Side-chain swaps in a minibinder against an archaeal NUDIX domain-containing protein

The target was a NUDIX domain-containing protein from Candidatus Pacearchaeota archaeon.

Target sequence: MKTIISISDEQITGEKVVFPDKFSERKAARAVLIDSVGKIAILEISKYNYHKLPGGGVEDEENIIETLKRELLEETGCTANIIRELGKTIEYKSKYPQKQESFVYVCSVIEKKQSFNFTKEEKEQGFVLKWFDLNEAIRVLENDKPELYDLKFIRLRDLSILKEYARSIQDRNILLQ

Starting binder: SPGNLTRDEVLAEFRRLMEAAGMKKSEIAVQMEFLRRKIADMTPKEANIVLADFAIHMAFYGQ

In silico complex, binder last:
Amino acid sequence: MKTIISISDEQITGEKVVFPDKFSERKAARAVLIDSVGKIAILEISKYNYHKLPGGGVEDEENIIETLKRELLEETGCTANIIRELGKTIEYKSKYPQKQESFVYVCSVIEKKQSFNFTKEEKEQGFVLKWFDLNEAIRVLENDKPELYDLKFIRLRDLSILKEYARSIQDRNILLQ
Amino acid sequence: SPGNLTRDEVLAEFRRLMEAAGMKKSEIAVQMEFLRRKIADMTPKEANIVLADFAIHMAFYGQ
């Protein structure tokens, strides 16, 4: 899977840091999830005023596809087809230190079950599912102004995913002409 | 927020936060080794500040 972006502290804070010798490693699955009218699922988080793509970390005994399907059902209430791979992102958070690889898929909704399973923390943070046209999804992420270290990574990561998706559908339109 | 925990209590609270967030045991072990070294030469006051920052980080774990 190709790398969409690698993000380190310098890109987020503007400060060079000593790159750690070792990172704790985490894998995640994420989706550009598209409904029948072409809108993209985006989570809006009211407590911290930011947006993110649906997705999350691999749990014990899961493969990446099992994680993707579980996270989509929990955070969007949707079952979905996996259309294609888009790419991966890498976050090198030197502060902890943690390396997160996110494996990103383009998905289409099969069924909206309306049965969310947000964690207690997600409910307390005010997670709400929204559906945006692609340009609107990019705009809302561009307009996020997070001050917290973790949220700066999330913004750049998910914005880069949406821009890669936009580029990929332009390439497909050229091939089909 | 900062509290008045001892360094040992701060270490226990780091583990509790990571467990509550659903972090894998192997990842917790790596993080605890790093956190233990990070606070080793700190006063309890300084360690409580690190704990408060870490609690904020754990609020975004899994995203």
């Amino acid at each position: 899977m190709k790398t969409i972006i690698s993000i380190s502290d310098e890109q987020i804070t503007g400060e060079k840091v000593v790159f750690p010798d070792k990172f704790s490693e985490r894998k995640a699955a994420r989706a550009v999830l598209i409904d029948s009218v072409g809108k993209i699922a985006i989570l809006e988080i009211s407590k911290y005023n930011y947006h993110k793509l649906p997705g999350g970390g691999v749990e014990d005994e899961e493969n990446i596809i099992e994680t993707l399907k579980r996270e989509l059902l929990e955070e969007t209430g949707c079952t979905a087809n996996i259309i294609r791979e888009l790419g991966k992102t890498i976050e090198y958070k030197s502060k902890y230190p943690q390396k997160q690889e996110s494996f990103v898929y383009v998905c289409s909704v099969i069924e909206k079950k309306q049965s969310f399973n947000f964690t207690k923390e997600e409910k307390e943070q005010g997670f709400v599912l929204k559906w945006f046209d692609l340009n609107e999804a990019i705009r809302v992420l561009e307009n996020d102004k997070p001050e917290l270290y973790d949220l700066k990574f999330i913004r750049l990561r998910d914005l880069s995913i949406l821009k890669e998706y936009a580029r990929s559908i332009q390439d497909r339109n050229i091939l089909l002409q | 927020s900062p509290g008045n925990l001892t360094r040992d209590e701060v270490l226990a609270e780091f583990r509790r936060l990571m467990e509550a967030a659903g972090m894998k045991k192997s990842e917790i072990a790596v993080q605890m080794e790093f956190l233990r070294r990070k606070i080793a030469d700190m006063t309890p006051k300084e360690a409580n500040i690190v704990l408060a920052d870490f609690a904020i980080h754990m609020a975004f774990y899994g995203q």

All structures and binding effects described here were computed, and only experiments could confirm them.

(1) The mutant combining H57F and Q63H ranked far lower than the starting design, which remained the current lead. In the binder's third helix, His57 had hydrogen-bonded to and packed against target Tyr96 and Asp150. The C-terminal Gln63 had hydrogen-bonded to target Tyr50 and, through its backbone, to Arg30, Gln100 and Arg157. Phenylalanine cannot replace histidine's side-chain hydrogen bonds, but the mutant could not be placed reliably on the target, and neither swap could be blamed individually.

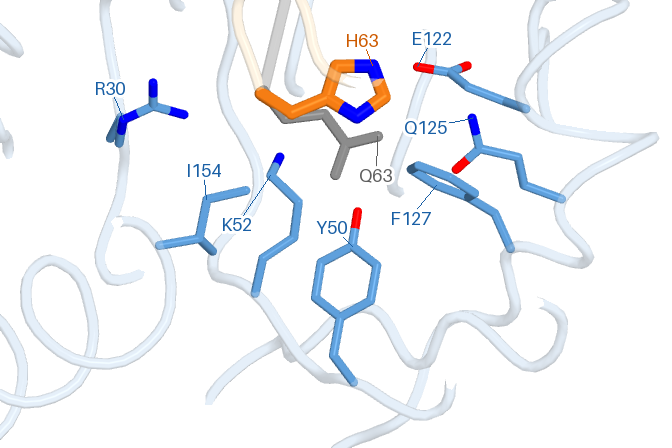
Q63H near target Arg30, Tyr50 and Lys52, with the old side chain in gray, the new one in orange and target residues in blue. Each close-up shows one of several predicted models, with close polar atoms joined by dashes; the discussion ignores those that don't recur across predictions.

(2) Q31T, in the second helix, outperformed the starting design in silico. Gln31 had hydrogen-bonded to target Ser24 and the Pro97 backbone, whereas threonine only grazed Ser24 and Tyr96. However, binder Glu27 now packed against target Ser24, and binder Val30 against target Lys22 and Phe23. The shorter side chain may have let the helix settle more favorably. This mutant became the current lead.

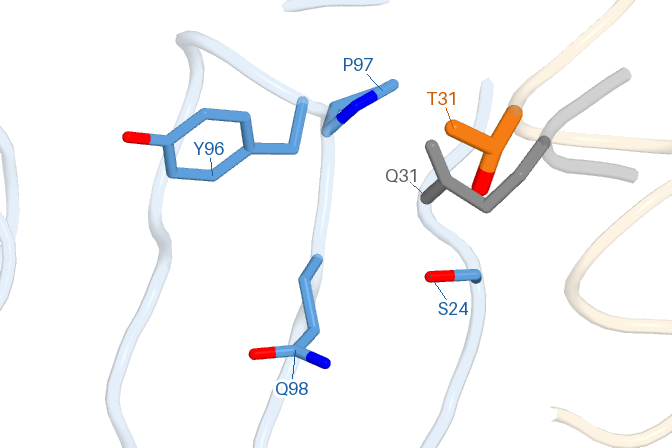
Q31T beside target Ser24, Tyr96, Pro97 and Gln98.

(3) With E33M and K38W in the second helix, the binder was predicted to bind much more weakly. Glu33 and Lys38 had only brushed target Lys22 and Lys95, respectively. Met33 found no stable partner, while Trp38 packed against target Lys95 and Tyr149. Meanwhile, binder Val30 lost its packing with target Phe23, and binder Phe34 with target Lys95. The bulky indole may have disturbed its neighbors, although its effect was not isolated. Both swaps were dropped.

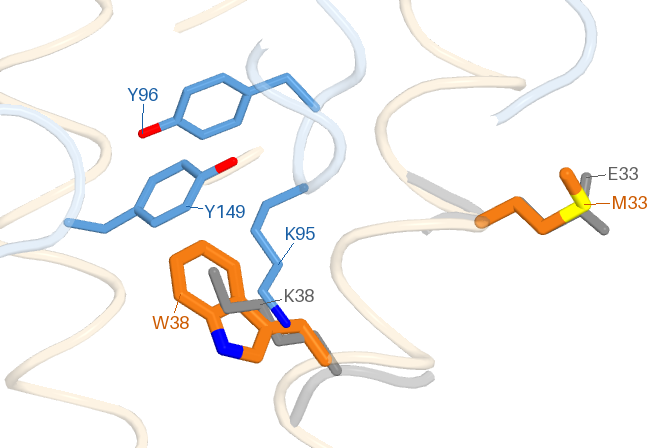
K38W and E33M with target Lys95, Tyr96 and Tyr149, the old binder superimposed on the new pose.

(4) Q63D alone was inferior to the current lead by the score. Like glutamine, the terminal aspartate hydrogen-bonded to target Tyr50 and packed against Lys52. It added a salt bridge to Lys52 and packing with Ile154, and its backbone bonded to Arg30 and Arg157 instead of Gln100. These apparently favorable contacts did not explain the decline, and Gln63 was retained.

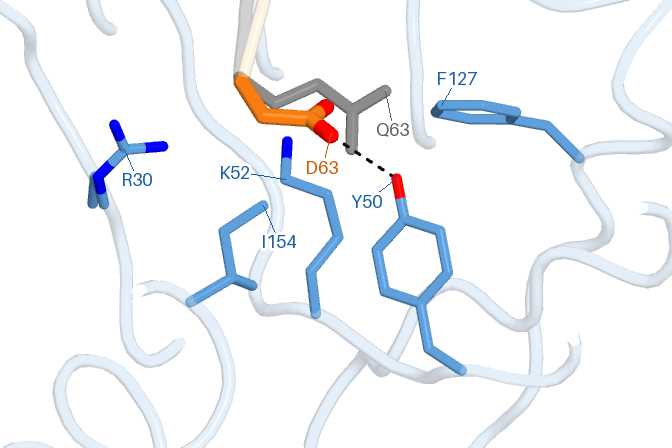
Q63D among target Arg30, Tyr50, Lys52, Phe127 and Ile154.

(5) The mutant carrying I39L and H57N was predicted to bind better and became the current lead. Position 39, in the second helix, made no lasting target contact with either side chain. His57 had packed against target Tyr96 and Asp150 and hydrogen-bonded to the latter. Asn57 stayed against Asp150 and bonded to the backbone of Tyr149 and Asp150, a role suited to a small amide. Binder Thr31 gained packing with target Tyr96 and a hydrogen bond to its backbone, and binder Phe34 traded target Lys95 and Tyr96 for Pro20. H57N was the likelier contributor, but was not tested alone.

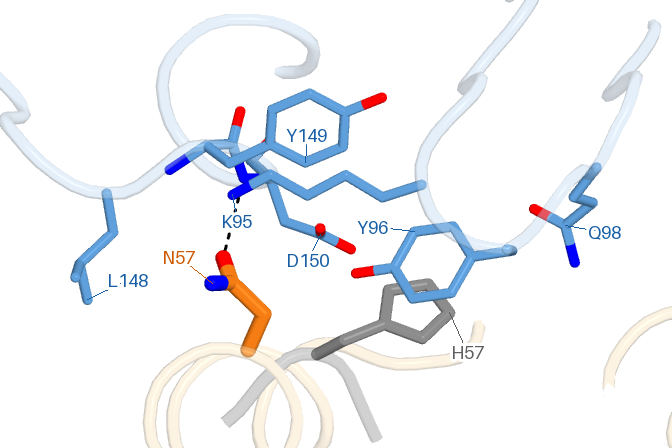
H57N near target Tyr96, Leu148, Tyr149 and Asp150.

(6) F34L together with F60Y underperformed the current lead by a wide margin in silico. Binder Phe34 had rested on target Pro20 and Pro97, and binder Phe60 had lain among target Tyr48, Tyr50, Leu148, Asp150 and Leu151. Leucine removed a flat ring from the prolines, while tyrosine added a hydroxyl at a largely hydrophobic site. Either could have been costly, but no dependable pose emerged to show how. Both phenylalanines were kept.

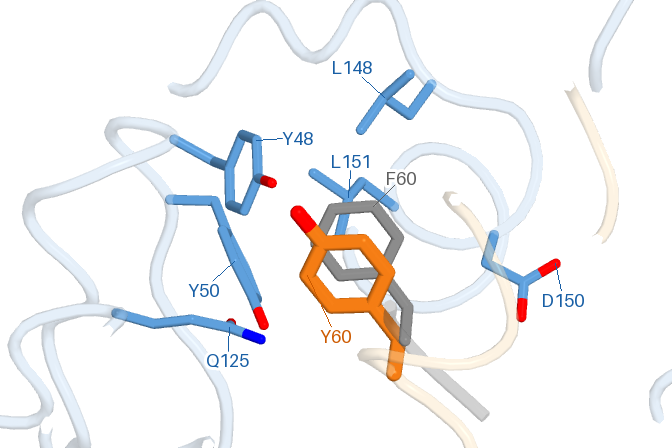
F60Y with target Tyr48, Tyr50, Leu148, Asp150 and Leu151.

(7) Pairing I56Q with Q63D gave a mutant that ranked higher and replaced the current lead. In the third helix, Gln56 packed against target Leu148, as isoleucine had. Asp63 gave up glutamine's hydrogen bond to target Tyr50 but formed salt bridges with Arg30, Lys52 and Arg157 and packed against Ile154, despite lying near the like-charged Glu91. The backbones of binder Asp63 and Tyr61 bonded to target Arg26, replacing a bond from binder Gly62. Since Q63D had ranked lower in mutant 4, any benefit from matching this basic pocket apparently depended on I56Q or on the swaps inherited from mutant 5.

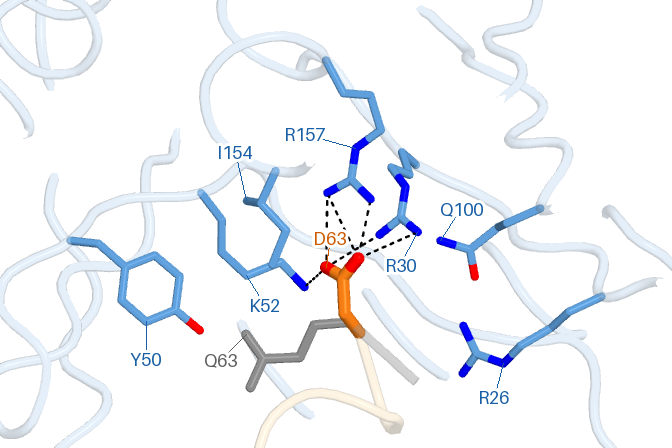
Q63D amid target Arg26, Arg30, Tyr50, Lys52, Ile154 and Arg157.

(8) A21Q with G62R left predicted binding about the same. In the first helix, Ala21 had made no consistent target contact, and Gln21 merely brushed target Glu121. In the tail, Gly62 had lightly touched target Arg26, Gly56 and Gly57. Arg62 bonded to Arg26 through its backbone, which requires no particular side chain. Binder Glu27 also gained a hydrogen bond to target Gln98, but the current lead stood.

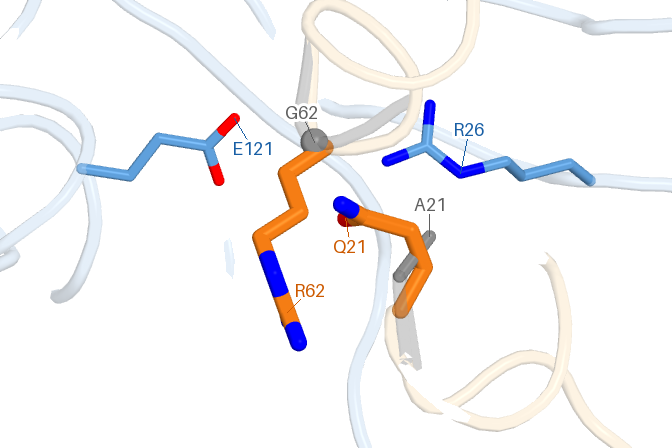
G62R and A21Q with target Arg26 and Glu121.

(9) A21Q with K45R, in the third helix, was predicted to bind worse and was not adopted. Neither position held a steady contact with the target before or after the swaps, so the interface offered no explanation. A21Q had also appeared in the neutral mutant 8, but its different partner there prevented a firm attribution to K45R.

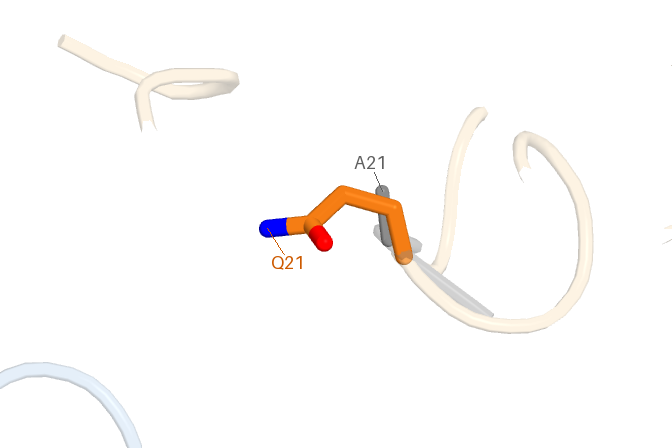
A21Q, with no target residue close enough to be drawn.

(10) The mutant bearing G62R and the reversion D63Q ranked lower than the current lead. Arg62 packed against target Arg26 and bonded to it through the backbone, while binder Tyr61 shifted from Arg26 to target Tyr96 and Gln98. Gln63 recovered the hydrogen bond to target Tyr50 but lacked aspartate's salt bridges. Because G62R had been tolerated in mutant 8, losing the negative side chain was the more plausible cause. Asp63 was retained.

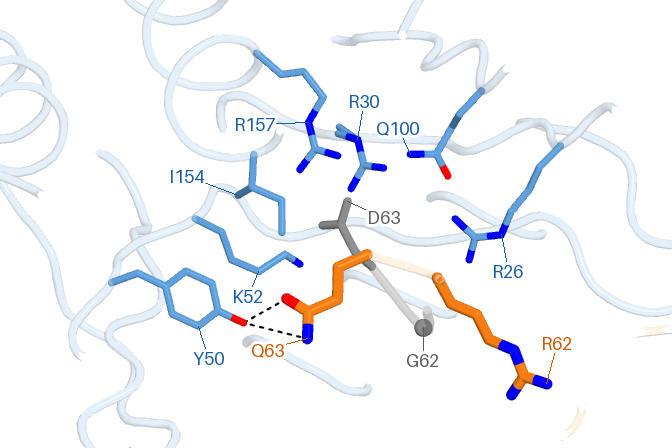
D63Q and G62R near target Arg26, Arg30, Tyr50, Lys52 and Arg157.

(11) F60R combined with D63Q was far inferior by the score and was discarded. Arg60 hydrogen-bonded to target Tyr48 and still packed against Tyr48, Tyr50 and Leu151, but lost phenylalanine's contacts with Leu148 and Asp150. Gln63 again bonded to target Tyr50 without forming salt bridges. The decline exceeded that of mutant 10, which shared D63Q, suggesting that a flexible, charged side chain was a poor substitute for the ring in this hydrophobic site.

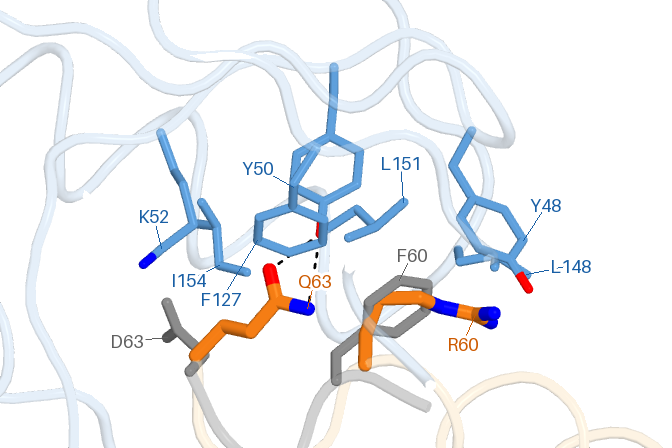
D63Q and F60R with target Tyr48, Tyr50, Lys52, Leu148 and Leu151.

(12) Introducing F34D and G62Y made predicted binding much weaker, leaving the current lead in place. Asp34 still touched target Pro97 but lost Pro20, and a carboxylate is ill suited to covering proline rings. Tyr62 packed against target Arg26, which glycine had only grazed, and made a backbone hydrogen bond to it. Elsewhere, packing was lost between binder Val30, Asn57 and Met58 and target Ser24, Asp150 and Tyr96, respectively, although some new contacts formed. As position 62 had already accommodated a large residue, F34D was the stronger suspect.

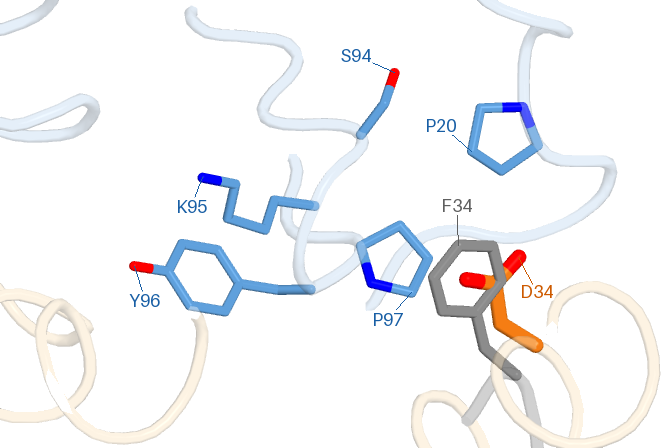
F34D beside target Pro20, Ser94, Lys95, Tyr96 and Pro97.

(13) The D8E and Q56E mutant ranked about level with the current lead and was not carried forward. Position 8, in the first helix, had no stable target contact in either form. Glu56 packed against target Leu148 just as the similarly shaped glutamine had, suggesting that this contact relied on the side chain's carbon portion and tolerated a charged tip.

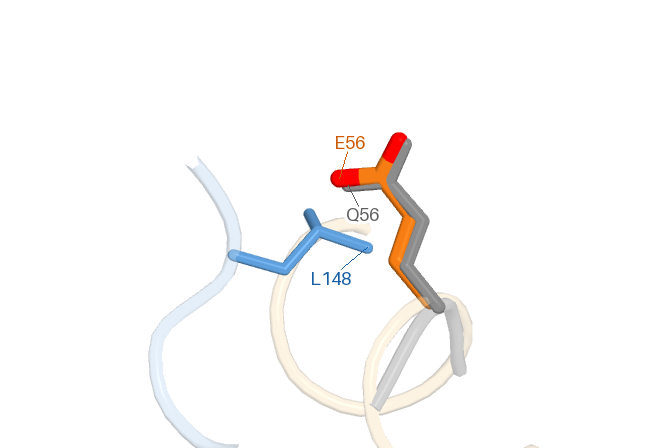
Q56E next to target Leu148.

(14) E27R plus Y61V underperformed heavily in silico. Arg27 preserved glutamate's packing against target Ser24 but brought a positive charge close to target Arg26. Binder Tyr61 had packed against that same arginine and bonded to it through the backbone, whereas the short valine hardly reached it. Binder Gly62 took over the bond, and binder Met58 lost its packing with target Tyr96. Repulsion and lost aromatic packing could each have contributed, and both swaps were rejected.

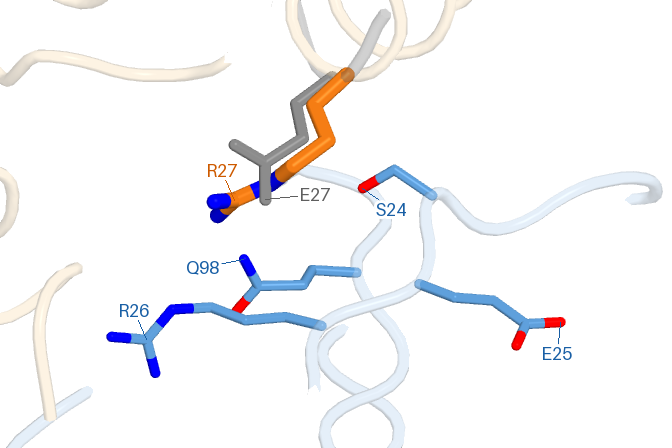
E27R near target Ser24, Glu25, Arg26 and Gln98.

(15) The F34Y and D63I mutant was predicted to bind far worse and was set aside. Tyr34 maintained the packing against target Pro20 and Pro97. Ile63 packed against target Lys52 and Ile154 and made backbone bonds to Arg30 and Arg157, but its side chain could not pair with their charges. Binder Tyr61 also lost its hold on target Arg26, and binder Met58 on target Tyr96. The contacts pointed toward D63I, without excluding a cost from the tyrosine hydroxyl.

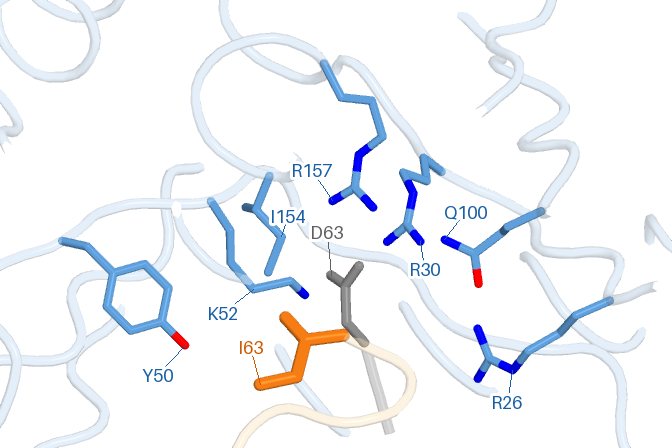
D63I among target Arg26, Arg30, Lys52, Ile154 and Arg157.

(16) K24I with Q56Y ranked far lower and was not kept. Lys24, in the loop before the second helix, had skimmed target Val58 and Asp60, and binder Gln56 had packed against target Leu148. Tyrosine might have been too bulky there, or isoleucine might have disturbed the loop, but the modelled placement was too uncertain to decide.

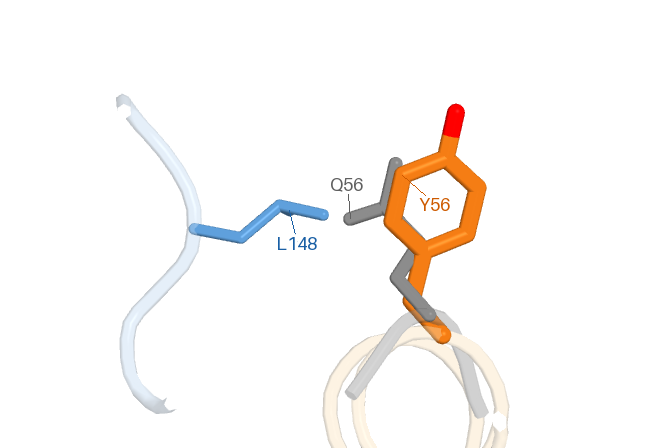
Q56Y next to target Leu148.

The best design overall was mutant 7, carrying Q31T, I39L, I56Q, H57N and Q63D. It ranked far higher than the starting binder and had a confidently predicted interface.

Final binder: SPGNLTRDEVLAEFRRLMEAAGMKKSEIAVTMEFLRRKLADMTPKEANIVLADFAQNMAFYGD

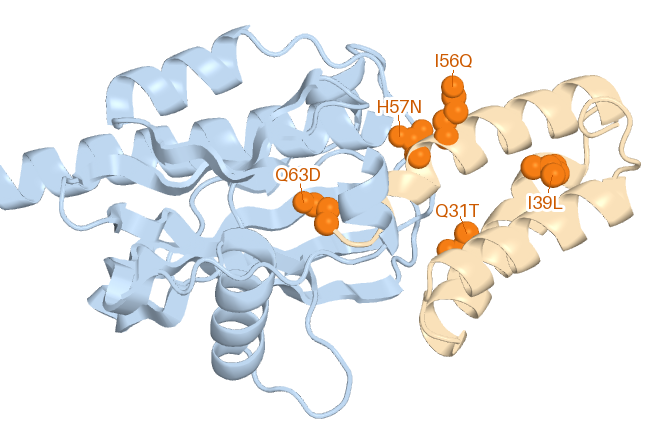
The final complex, with the target in pale blue, the binder in pale orange and side chains that differ from the start as orange spheres.

The predictions favored a binder that engaged this target through its second and third helices and C-terminal tail. Hydrophobic contact came from binder Phe60 among target Tyr48, Tyr50, Leu148 and Leu151, Phe34 on target Pro20 and Pro97, and Phe54 and Met58 on target Tyr96. Small polar residues were preferred at position 31, where threonine bonded to the target's Tyr96 backbone, and apparently at 57, where asparagine bonded to the backbone of Tyr149 and Asp150. Aspartate at 63 suited the pocket of target Arg30, Lys52 and Arg157, though only in the later background. Binder Asp53 paired with target Lys95, Tyr61 lay against target Arg26, and either glutamine or glutamate served at 56 against target Leu148.

The predictions argued against replacing Phe34, Phe60 or Tyr61, removing the charge at 63 in the final background, placing a positive residue at 27, or putting large aromatics at 38, 56 or 57. These cautions came from paired swaps, so each individual effect remained an inference.